Q: What surface of the target does this binder cover?

A: The target is 2-phospho-L-lactate guanylyltransferase from Nitrososphaera sp. The 86-residue minibinder pairs a strand with an exposed target strand and rests two helices on the neighbouring helices and loops. All structures and binding outcomes here are predicted, not measured.

Q: Here is the target: MIFAIVPVKRFENSKSRLAPLLSLQQRRTLSELMLDDTLATLAASGCFAQVLVVTGDLHAKEIASRRGAKVLFQESDAGVNSAVALADAHSARAGAQATVVVPQDLPLMNAADIAGVCALAKDGPCVALCPSTRFDGTNILLRRPPAAIATHYDNNSYENHIRAAKEAGLAVQVINSKNLMFDLDTPDDAKELASMPDARIAAKQTASFVKSALSGASR

And the starting binder, our current lead: MDEEEFRRLLREGRPNLIIDKESDDEEDVLEFVKHFMRFLGLEFDLEEAEIYEFEEDGVEYTLILFEGEFFILEFITEEQLEARGR

Modelled complex:
């Protein structure tokens, strides 16, 4: 059994780096659409026994419930590492053999991409990960078993996750996938996404919203 | 290096880098290898590396020997990777 872990900040505090392009309401709407699209993709992959949304946001809770995800409610935002640790404890008690931490902001991720990640979780204790495009962050983190390493969603998380896995004596695999390496965070990311053909973008609502918002702004 | 020795290494280890064949541009792959090796304290230099290429069951592999270490790159399609999950 493999569980997905989707940590979700309060939407009012999300995507602040997009403020030059998007109003607060638009960033809130974008965050809601990204979560909904992400949960649809995870469901379509067919590889997760449970999808765990860890959040203190009531709207995120509602979206997750409608998509059949399990909500682990966190009243205060103590950061991604704390959210993942809560989900790890749940996953271990529920008998998960592995977990995959998946952020809500990978609009190019499709069901085949994430099923491919899950396929790496079949041969004993391991870590598999996909970096961000700048090699300073971690976009996907597979751990077998749950909590096989503590998470380091801080500075230089890509390097620190690899180091933690080596120090634990775990096999490490790194995934080079352009779809998984792209996260929507900055104005340049939004412009790049808007320039892509729709067929490239699995997160259809997210793509439509970003393209519409930037088309209006460029006038 | 011969195929039997490569297959033994593959059975005893796991690929270090999983590369989407649809994203296998040489420059991008080289950058990926350089970043991976820096975390191991290595400054990868292609001219000082030994490179071997193999194929097993339709999947392409590259073995890199560099500074006393070896690394296995697996070049795989989405369909092939997804099929392993079944």
């Amino acid at each position: 059994m493999i569980f997905a872990i989707v940590p979700v900040k309060r939407f009012e505090n999300s995507k602040s780096r997009l403020a030059p392009l998007l109003s607060l309401q638009q960033r809130r709407t974008l965050s809601e659409l990204m979560l909904d699209d992400t949960l649809a993709t995870l469901a379509a992959s067919g590889c997760f026994a449970q999808v765990l949304v860890v959040t203190g946001d009531l709207h995120a809770k509602e979206i997750a419930s409608r998509r059949g995800a399990k909500v682990l409610f966190q009243e205060s935002d103590a950061g991604v590492n704390s959210a993942v640790a809560l989900a790890d404890a749940h996953s271990a008690r529920a008998g998960a053999q592995a977990t995959v931490v998946v952020p809500q902001d990978l609009p190019l991720m499709n069901a085949a991409d994430i099923a491919g990640v899950c396929a790496l979780a079949k041969d004993g204790p391991c870590v598999a990960l996909c970096p961000s495009t700048r090699f300073d962050g971690t976009n996907i983190l597979l751990r077998r078993p749950p909590a096989a390493i503590a998470t380091h969603y801080d500075n230089n998380s890509y390097e620190n996750h690899i180091r933690a896995a080596k120090e634990a004596g775990l096999a490490v695999q790194v995934i080079n996938s352009k779809n998984l390496m792209f996260d929507l965070d900055t104005p340049d990311d939004a412009k790049e996404l808007a320039s892509m053909p729709d067929a490239r973008i699995a997160a259809k609502q997210t793509a439509s919203f970003v393209k519409s918002a930037l088309s209006g702004a460029s006038r | 290096m011969d195929e039997e020795e490569f297959r033994r290494l593959l059975r005893e280890g796991r690929p270090n880098l999983i590369i989407d064949k649809e994203s296998d541009d040489e420059e991008d792959v080289l950058e990926f290898v350089k970043h991976f090796m820096r975390f191991l304290g290595l400054e990868f230099d292609l001219e000082e590396a030994e490179i071997y290429e193999f194929e097993e069951d339709g999947v392409e592999y590259t073995l890199i020997l560099f500074e006393g270490e070896f690394f296995i790159l697996e070049f795989i399609t989405e369909e092939q990777l997804e099929a392993r999950g079944r």

Binder Asn16 makes a backbone hydrogen bond with target Val174, while binder Phe75 has no steady contact. Would asparagine 16 to phenylalanine plus phenylalanine 75 to leucine make the complex more or less stable?

A: Less stable, by prediction. No reliable binding arrangement emerges, and neither substitution can be blamed alone.

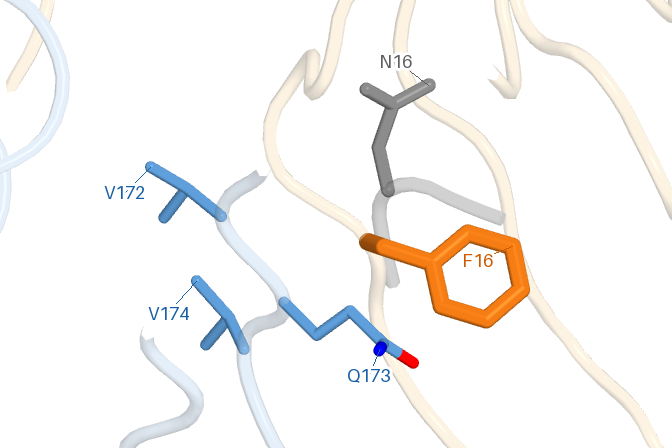
Asparagine 16 to phenylalanine beside target Val172, Gln173 and Val174, with the old side chain gray, the new orange and target residues blue. Throughout, dashed lines are the polar contacts of just the one model drawn; the text follows the consensus of the predictions, so the two can differ.

Q: Binder Leu17, in the pairing strand, rests against target Val174. Does leucine 17 to alanine outperform the current lead?

A: No, it is predicted to underperform, and its placement is uncertain. Alanine is probably too short to cover the valine.

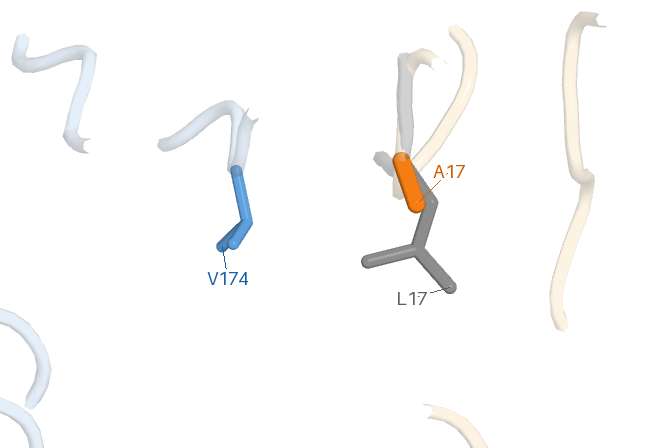
Leucine 17 to alanine beside target Val174.

Q: Phe32, in the binder's second helix, touches target Pro131, Phe135, Val174, Ile175 and Asn176. How should phenylalanine 32 to leucine rank?

A: Below the current lead, with no dependable docking predicted. This version of the binder may rely on the ring's broad contact.

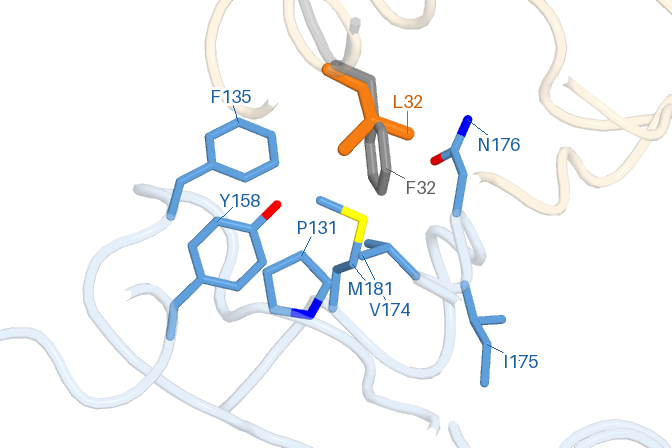
Phenylalanine 32 to leucine near target Pro131, Phe135 and Val174.

Q: The backbone of binder Pro15 hydrogen-bonds to target Gln173. Does proline 15 to histidine diminish binding?

A: Yes, predicted binding is diminished, and the binder finds no clear position. Proline's rigidity may help shape this loop.

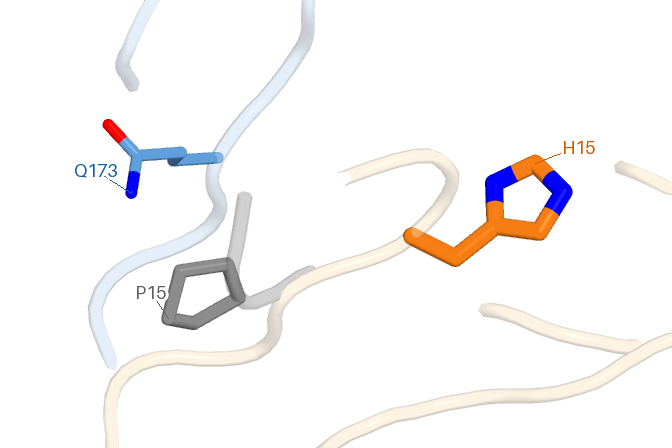
Proline 15 to histidine, overlaid on the earlier pose, beside target Gln173.

Q: Binder His35 leans on target Phe135. What does histidine 35 to asparagine do to the complex's stability?

A: It is expected to fall. The modelled arrangement is unreliable, but asparagine may miss a useful contact between rings.

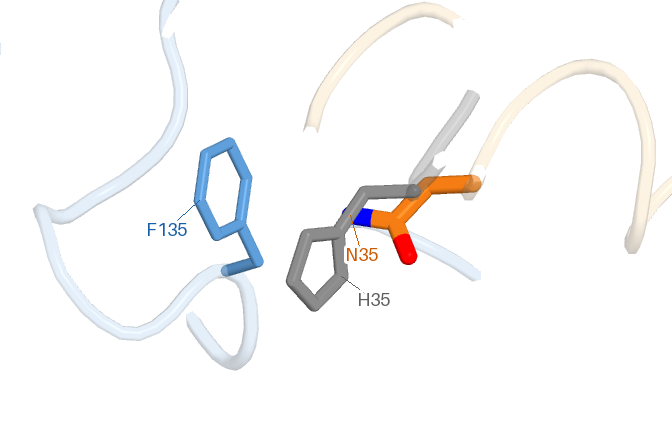
Histidine 35 to asparagine, overlaid on the earlier pose, beside target Phe135.

Q: Binder Asn16 pairs with target Val174, and binder Arg84 grazes target Ala119 and Lys122. Does asparagine 16 to serine with arginine 84 to leucine beat the current lead?

A: No, it is predicted to underperform, with no trustworthy structure to explain why. The starting binder stays.

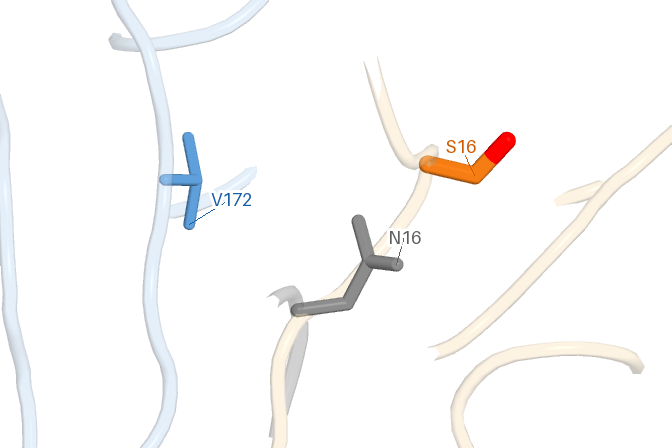
Asparagine 16 to serine, overlaid on the earlier pose, beside target Val172.

Q: Binder Phe39 sits against a target helix at Tyr158, Glu159 and Ile162. Where does phenylalanine 39 to alanine rank?

A: Far above the current lead in predicted binding, so it takes over. Ala39 still touches target Glu159 and Ile162, and its backbone bonds to target Arg163. The binder shifts, bringing its His35 against target Tyr158, although its Ile18 and Asp20 lose their strand pairing. The bulky ring probably hindered the helix from settling.

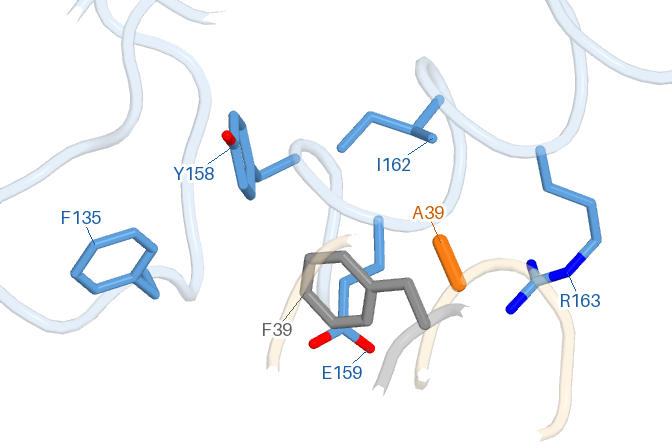
Phenylalanine 39 to alanine near target Tyr158, Glu159, Ile162 and Arg163.

Q: Binder Asp24, in a loop, brushes target Asn176, while binder Phe32 now also reaches target Met181. Is binding diminished by aspartate 24 to phenylalanine with phenylalanine 32 to alanine?

A: No, it is predicted to be enhanced, and both carry forward. Phe24 lies against target Asn176, Ser177, Lys178 and Met181, Ala32 keeps only target Phe135, and binder Ile18 pairs with target Val174 again. The new ring may replace some of the old one's packing, which could explain why shrinking position 32 is tolerated here, but neither substitution is isolated.

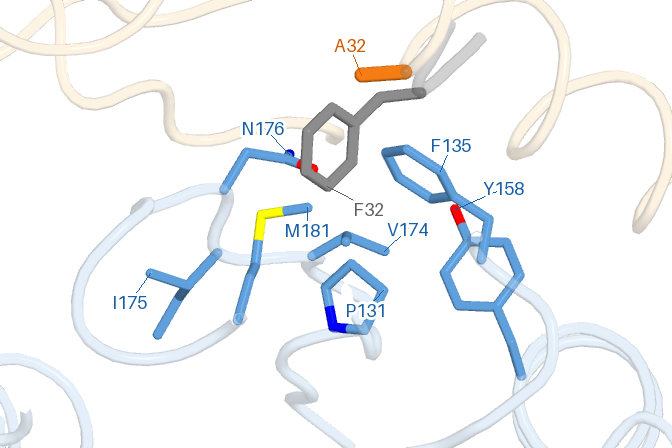
Phenylalanine 32 to alanine near target Phe135, Asn176 and Met181.

Q: Binder Glu31 touches target Phe135. Binder Glu78 hydrogen-bonds to target Asn110 near the target's similarly charged Asp113. Would glutamate 31 to glutamine with glutamate 78 to serine make the complex more or less stable?

A: About equally stable, as modelled, so neither is kept. Gln31 only skims target Phe135, and Ser78 has no lasting contact. Relief of repulsion may offset the lost contacts.

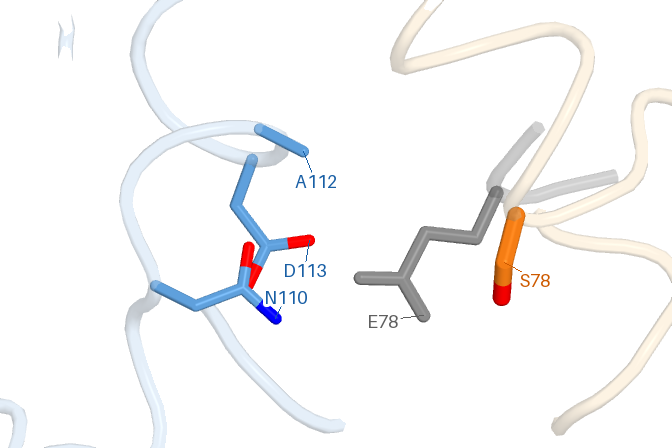
Glutamate 78 to serine near target Asn110, Ala112 and Asp113.

Q: In the binder's third helix, Leu81 meets target Gly116 and Glu82 meets target Ala112. Does leucine 81 to tyrosine with glutamate 82 to methionine outperform the current lead?

A: No, it is predicted to underperform by a wide margin. Tyr81 hardly reaches target Gly116, Met82 has no steady partner, and binder Glu78 loses its hydrogen bond. Tyrosine may be too bulky where the helices meet, though either substitution could be responsible.

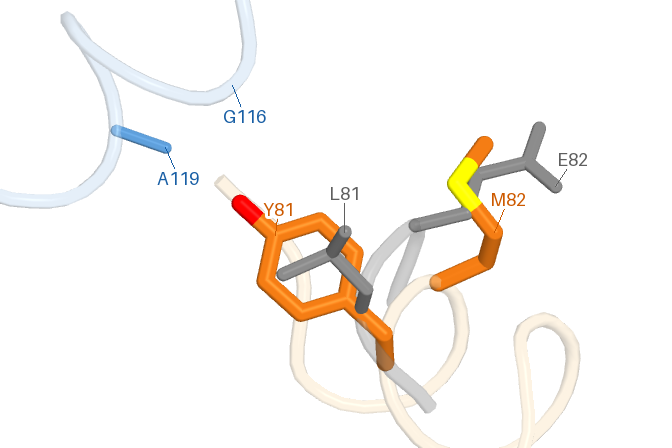
Leucine 81 to tyrosine and glutamate 82 to methionine near target Gly116 and Ala119, with the old binder overlaid on the new pose.

Q: Binder Asp20 pairs with the target backbone at Asn176 and touches Ser177, while binder Phe24 covers the target patch around Met181. How does aspartate 20 to leucine with phenylalanine 24 to tyrosine rank?

A: Far below the current lead in the predictions. Leu20 loses the pairing and Tyr24 leaves the patch. New contacts, including a salt bridge from binder Asp25 to target Lys178, apparently cannot compensate.

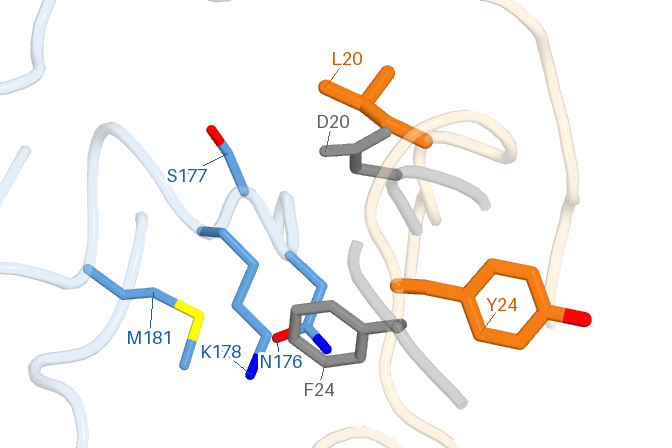
Aspartate 20 to leucine and phenylalanine 24 to tyrosine near target Asn176, Ser177, Lys178 and Met181.

Q: With binder Leu17 on target Val174 and binder Phe24 on that same patch, does leucine 17 to phenylalanine plus phenylalanine 24 to asparagine diminish binding?

A: Yes, computed binding drops. Phe17 still touches target Val174, but Asn24 holds only target Asn176, hydrogen-bonding to its backbone. Lost nonpolar coverage is a plausible cause.

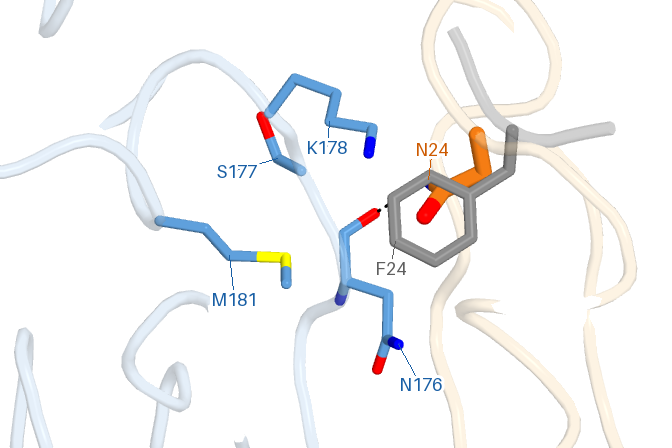
Phenylalanine 24 to asparagine near target Asn176, Ser177, Lys178 and Met181.

Q: Binder Glu78 still bonds to target Asn110 near Asp113, and binder Glu82 touches target Ala112. Is the complex more or less stable with glutamate 78 to methionine and glutamate 82 to alanine?

A: More stable, by prediction, and this variant becomes the current lead. Met78 spans target Asp113, Gly116, Ile175 and Ser177, Ala82 meets target Ala115, and binder Asp20 gains a hydrogen bond to target Ser177. Together, the substitutions probably trade charge repulsion for packing.

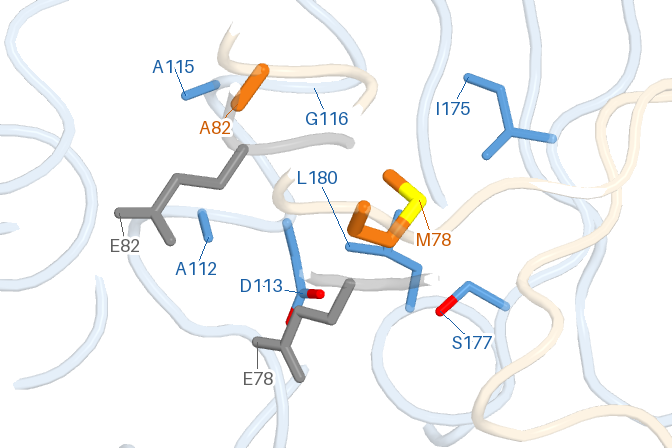
Glutamate 78 to methionine and glutamate 82 to alanine near target Asp113, Ala115, Gly116 and Ile175.

Q: Binder Asn16 and Ile18 both pair with the target strand, and Ile18 touches target Leu120 and Ile175. Does asparagine 16 to tyrosine with isoleucine 18 to arginine outperform the current lead?

A: No, it is expected to underperform. Both positions stay paired, and Arg18 bonds to target Gln173 but leaves Ile175. Binder Arg14 and Pro15 lose their hydrogen bonds to the target, suggesting that their loop is disturbed.

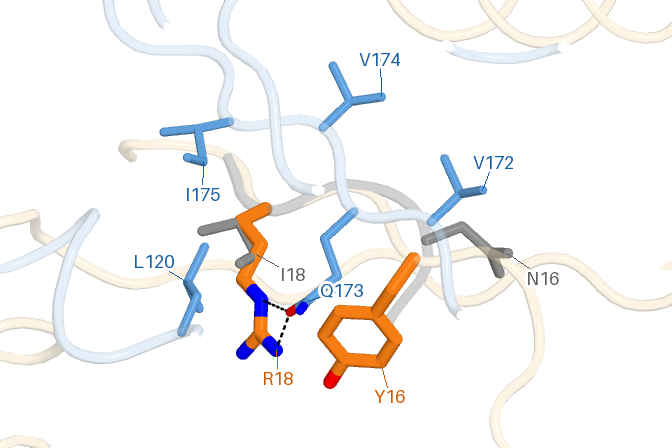
Asparagine 16 to tyrosine and isoleucine 18 to arginine near target Leu120, Gln173, Val174 and Ile175.

Q: Binder Phe24 covers its patch, and binder Gly85 skims target Ala119 and Lys122. Where does phenylalanine 24 to methionine with glycine 85 to alanine rank?

A: Level with the current lead in predicted binding, so neither is kept. Met24 retains target Asn176, Ser177 and Met181, and Ala85 rests on target Ala119. Methionine seems a reasonable nonpolar stand-in for the ring.

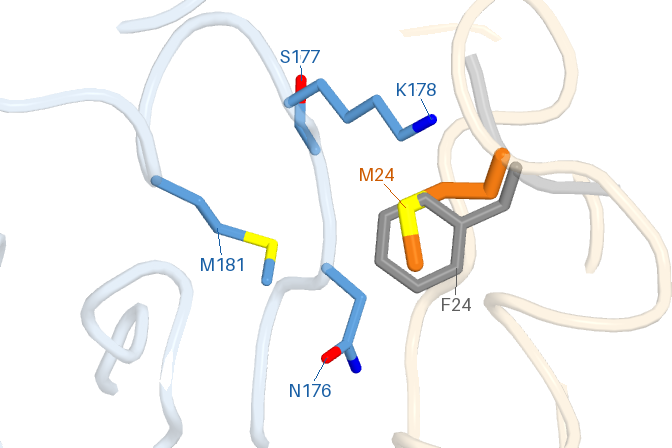
Phenylalanine 24 to methionine near target Asn176, Ser177, Lys178 and Met181.

Q: Binder Ile18 lies against target Leu120 and Ile175. Does isoleucine 18 to tyrosine alone diminish binding?

A: No, modelled binding is about the same, and isoleucine stays. Tyr18 keeps the strand pairing and target Leu120, exchanging target Ile175 for a hydrogen bond to Gln173, while binder Pro15 loses its own. These changes may balance.

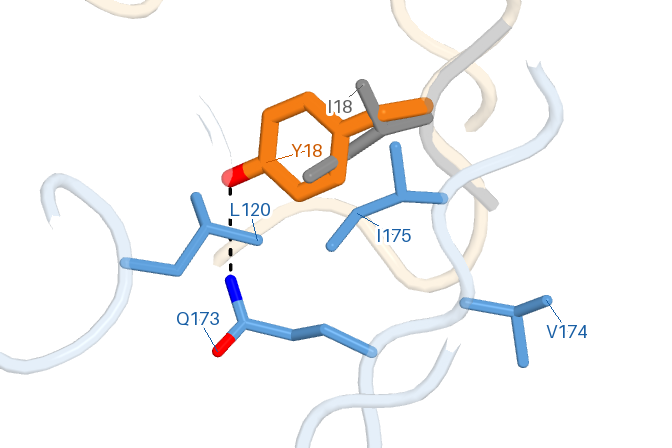
Isoleucine 18 to tyrosine near target Leu120, Gln173, Val174 and Ile175.

Q: Which design ranks best overall?

A: The binder carrying Phe24, Ala32, Ala39, Met78 and Ala82, which is predicted to bind far better than the start, with a confidently modelled interface: MDEEEFRRLLREGRPNLIIDKESFDEEDVLEAVKHFMRALGLEFDLEEAEIYEFEEDGVEYTLILFEGEFFILEFITMEQLAARGR

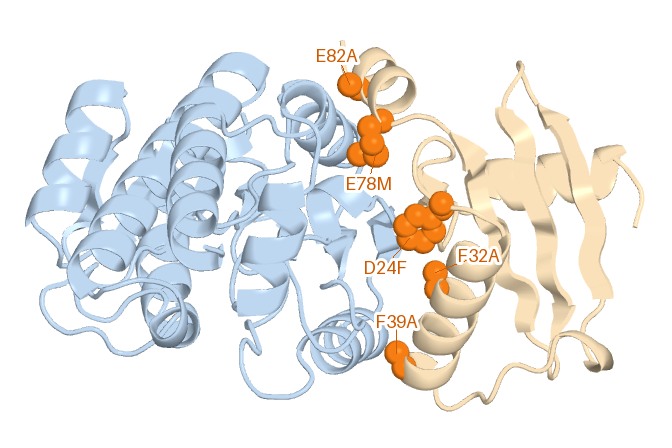
The final complex, with the target pale blue, the binder pale orange and side chains that differ from the start as orange spheres.

Q: What does this target want from a binder?

A: The predictions favor backbone pairing from binder positions 16, 18 and 20 to target Val174 and Asn176. Around that pairing, the binder does best with proline at 15, leucine at 17, isoleucine or tyrosine at 18, and nonpolar phenylalanine or methionine at 24.

In the binder's helices, they favor histidine at 35 against target Phe135, a small residue at 39, and methionine, leucine and alanine at 78, 81 and 82. Alanine suits 32 when Phe24 and Ala39 accompany it.

They disfavor phenylalanine at 39 and alanine at 17. On the weaker evidence of paired substitutions, they also argue against replacing Asn16 or Asp20, putting tyrosine or asparagine at 24, and putting tyrosine at 81.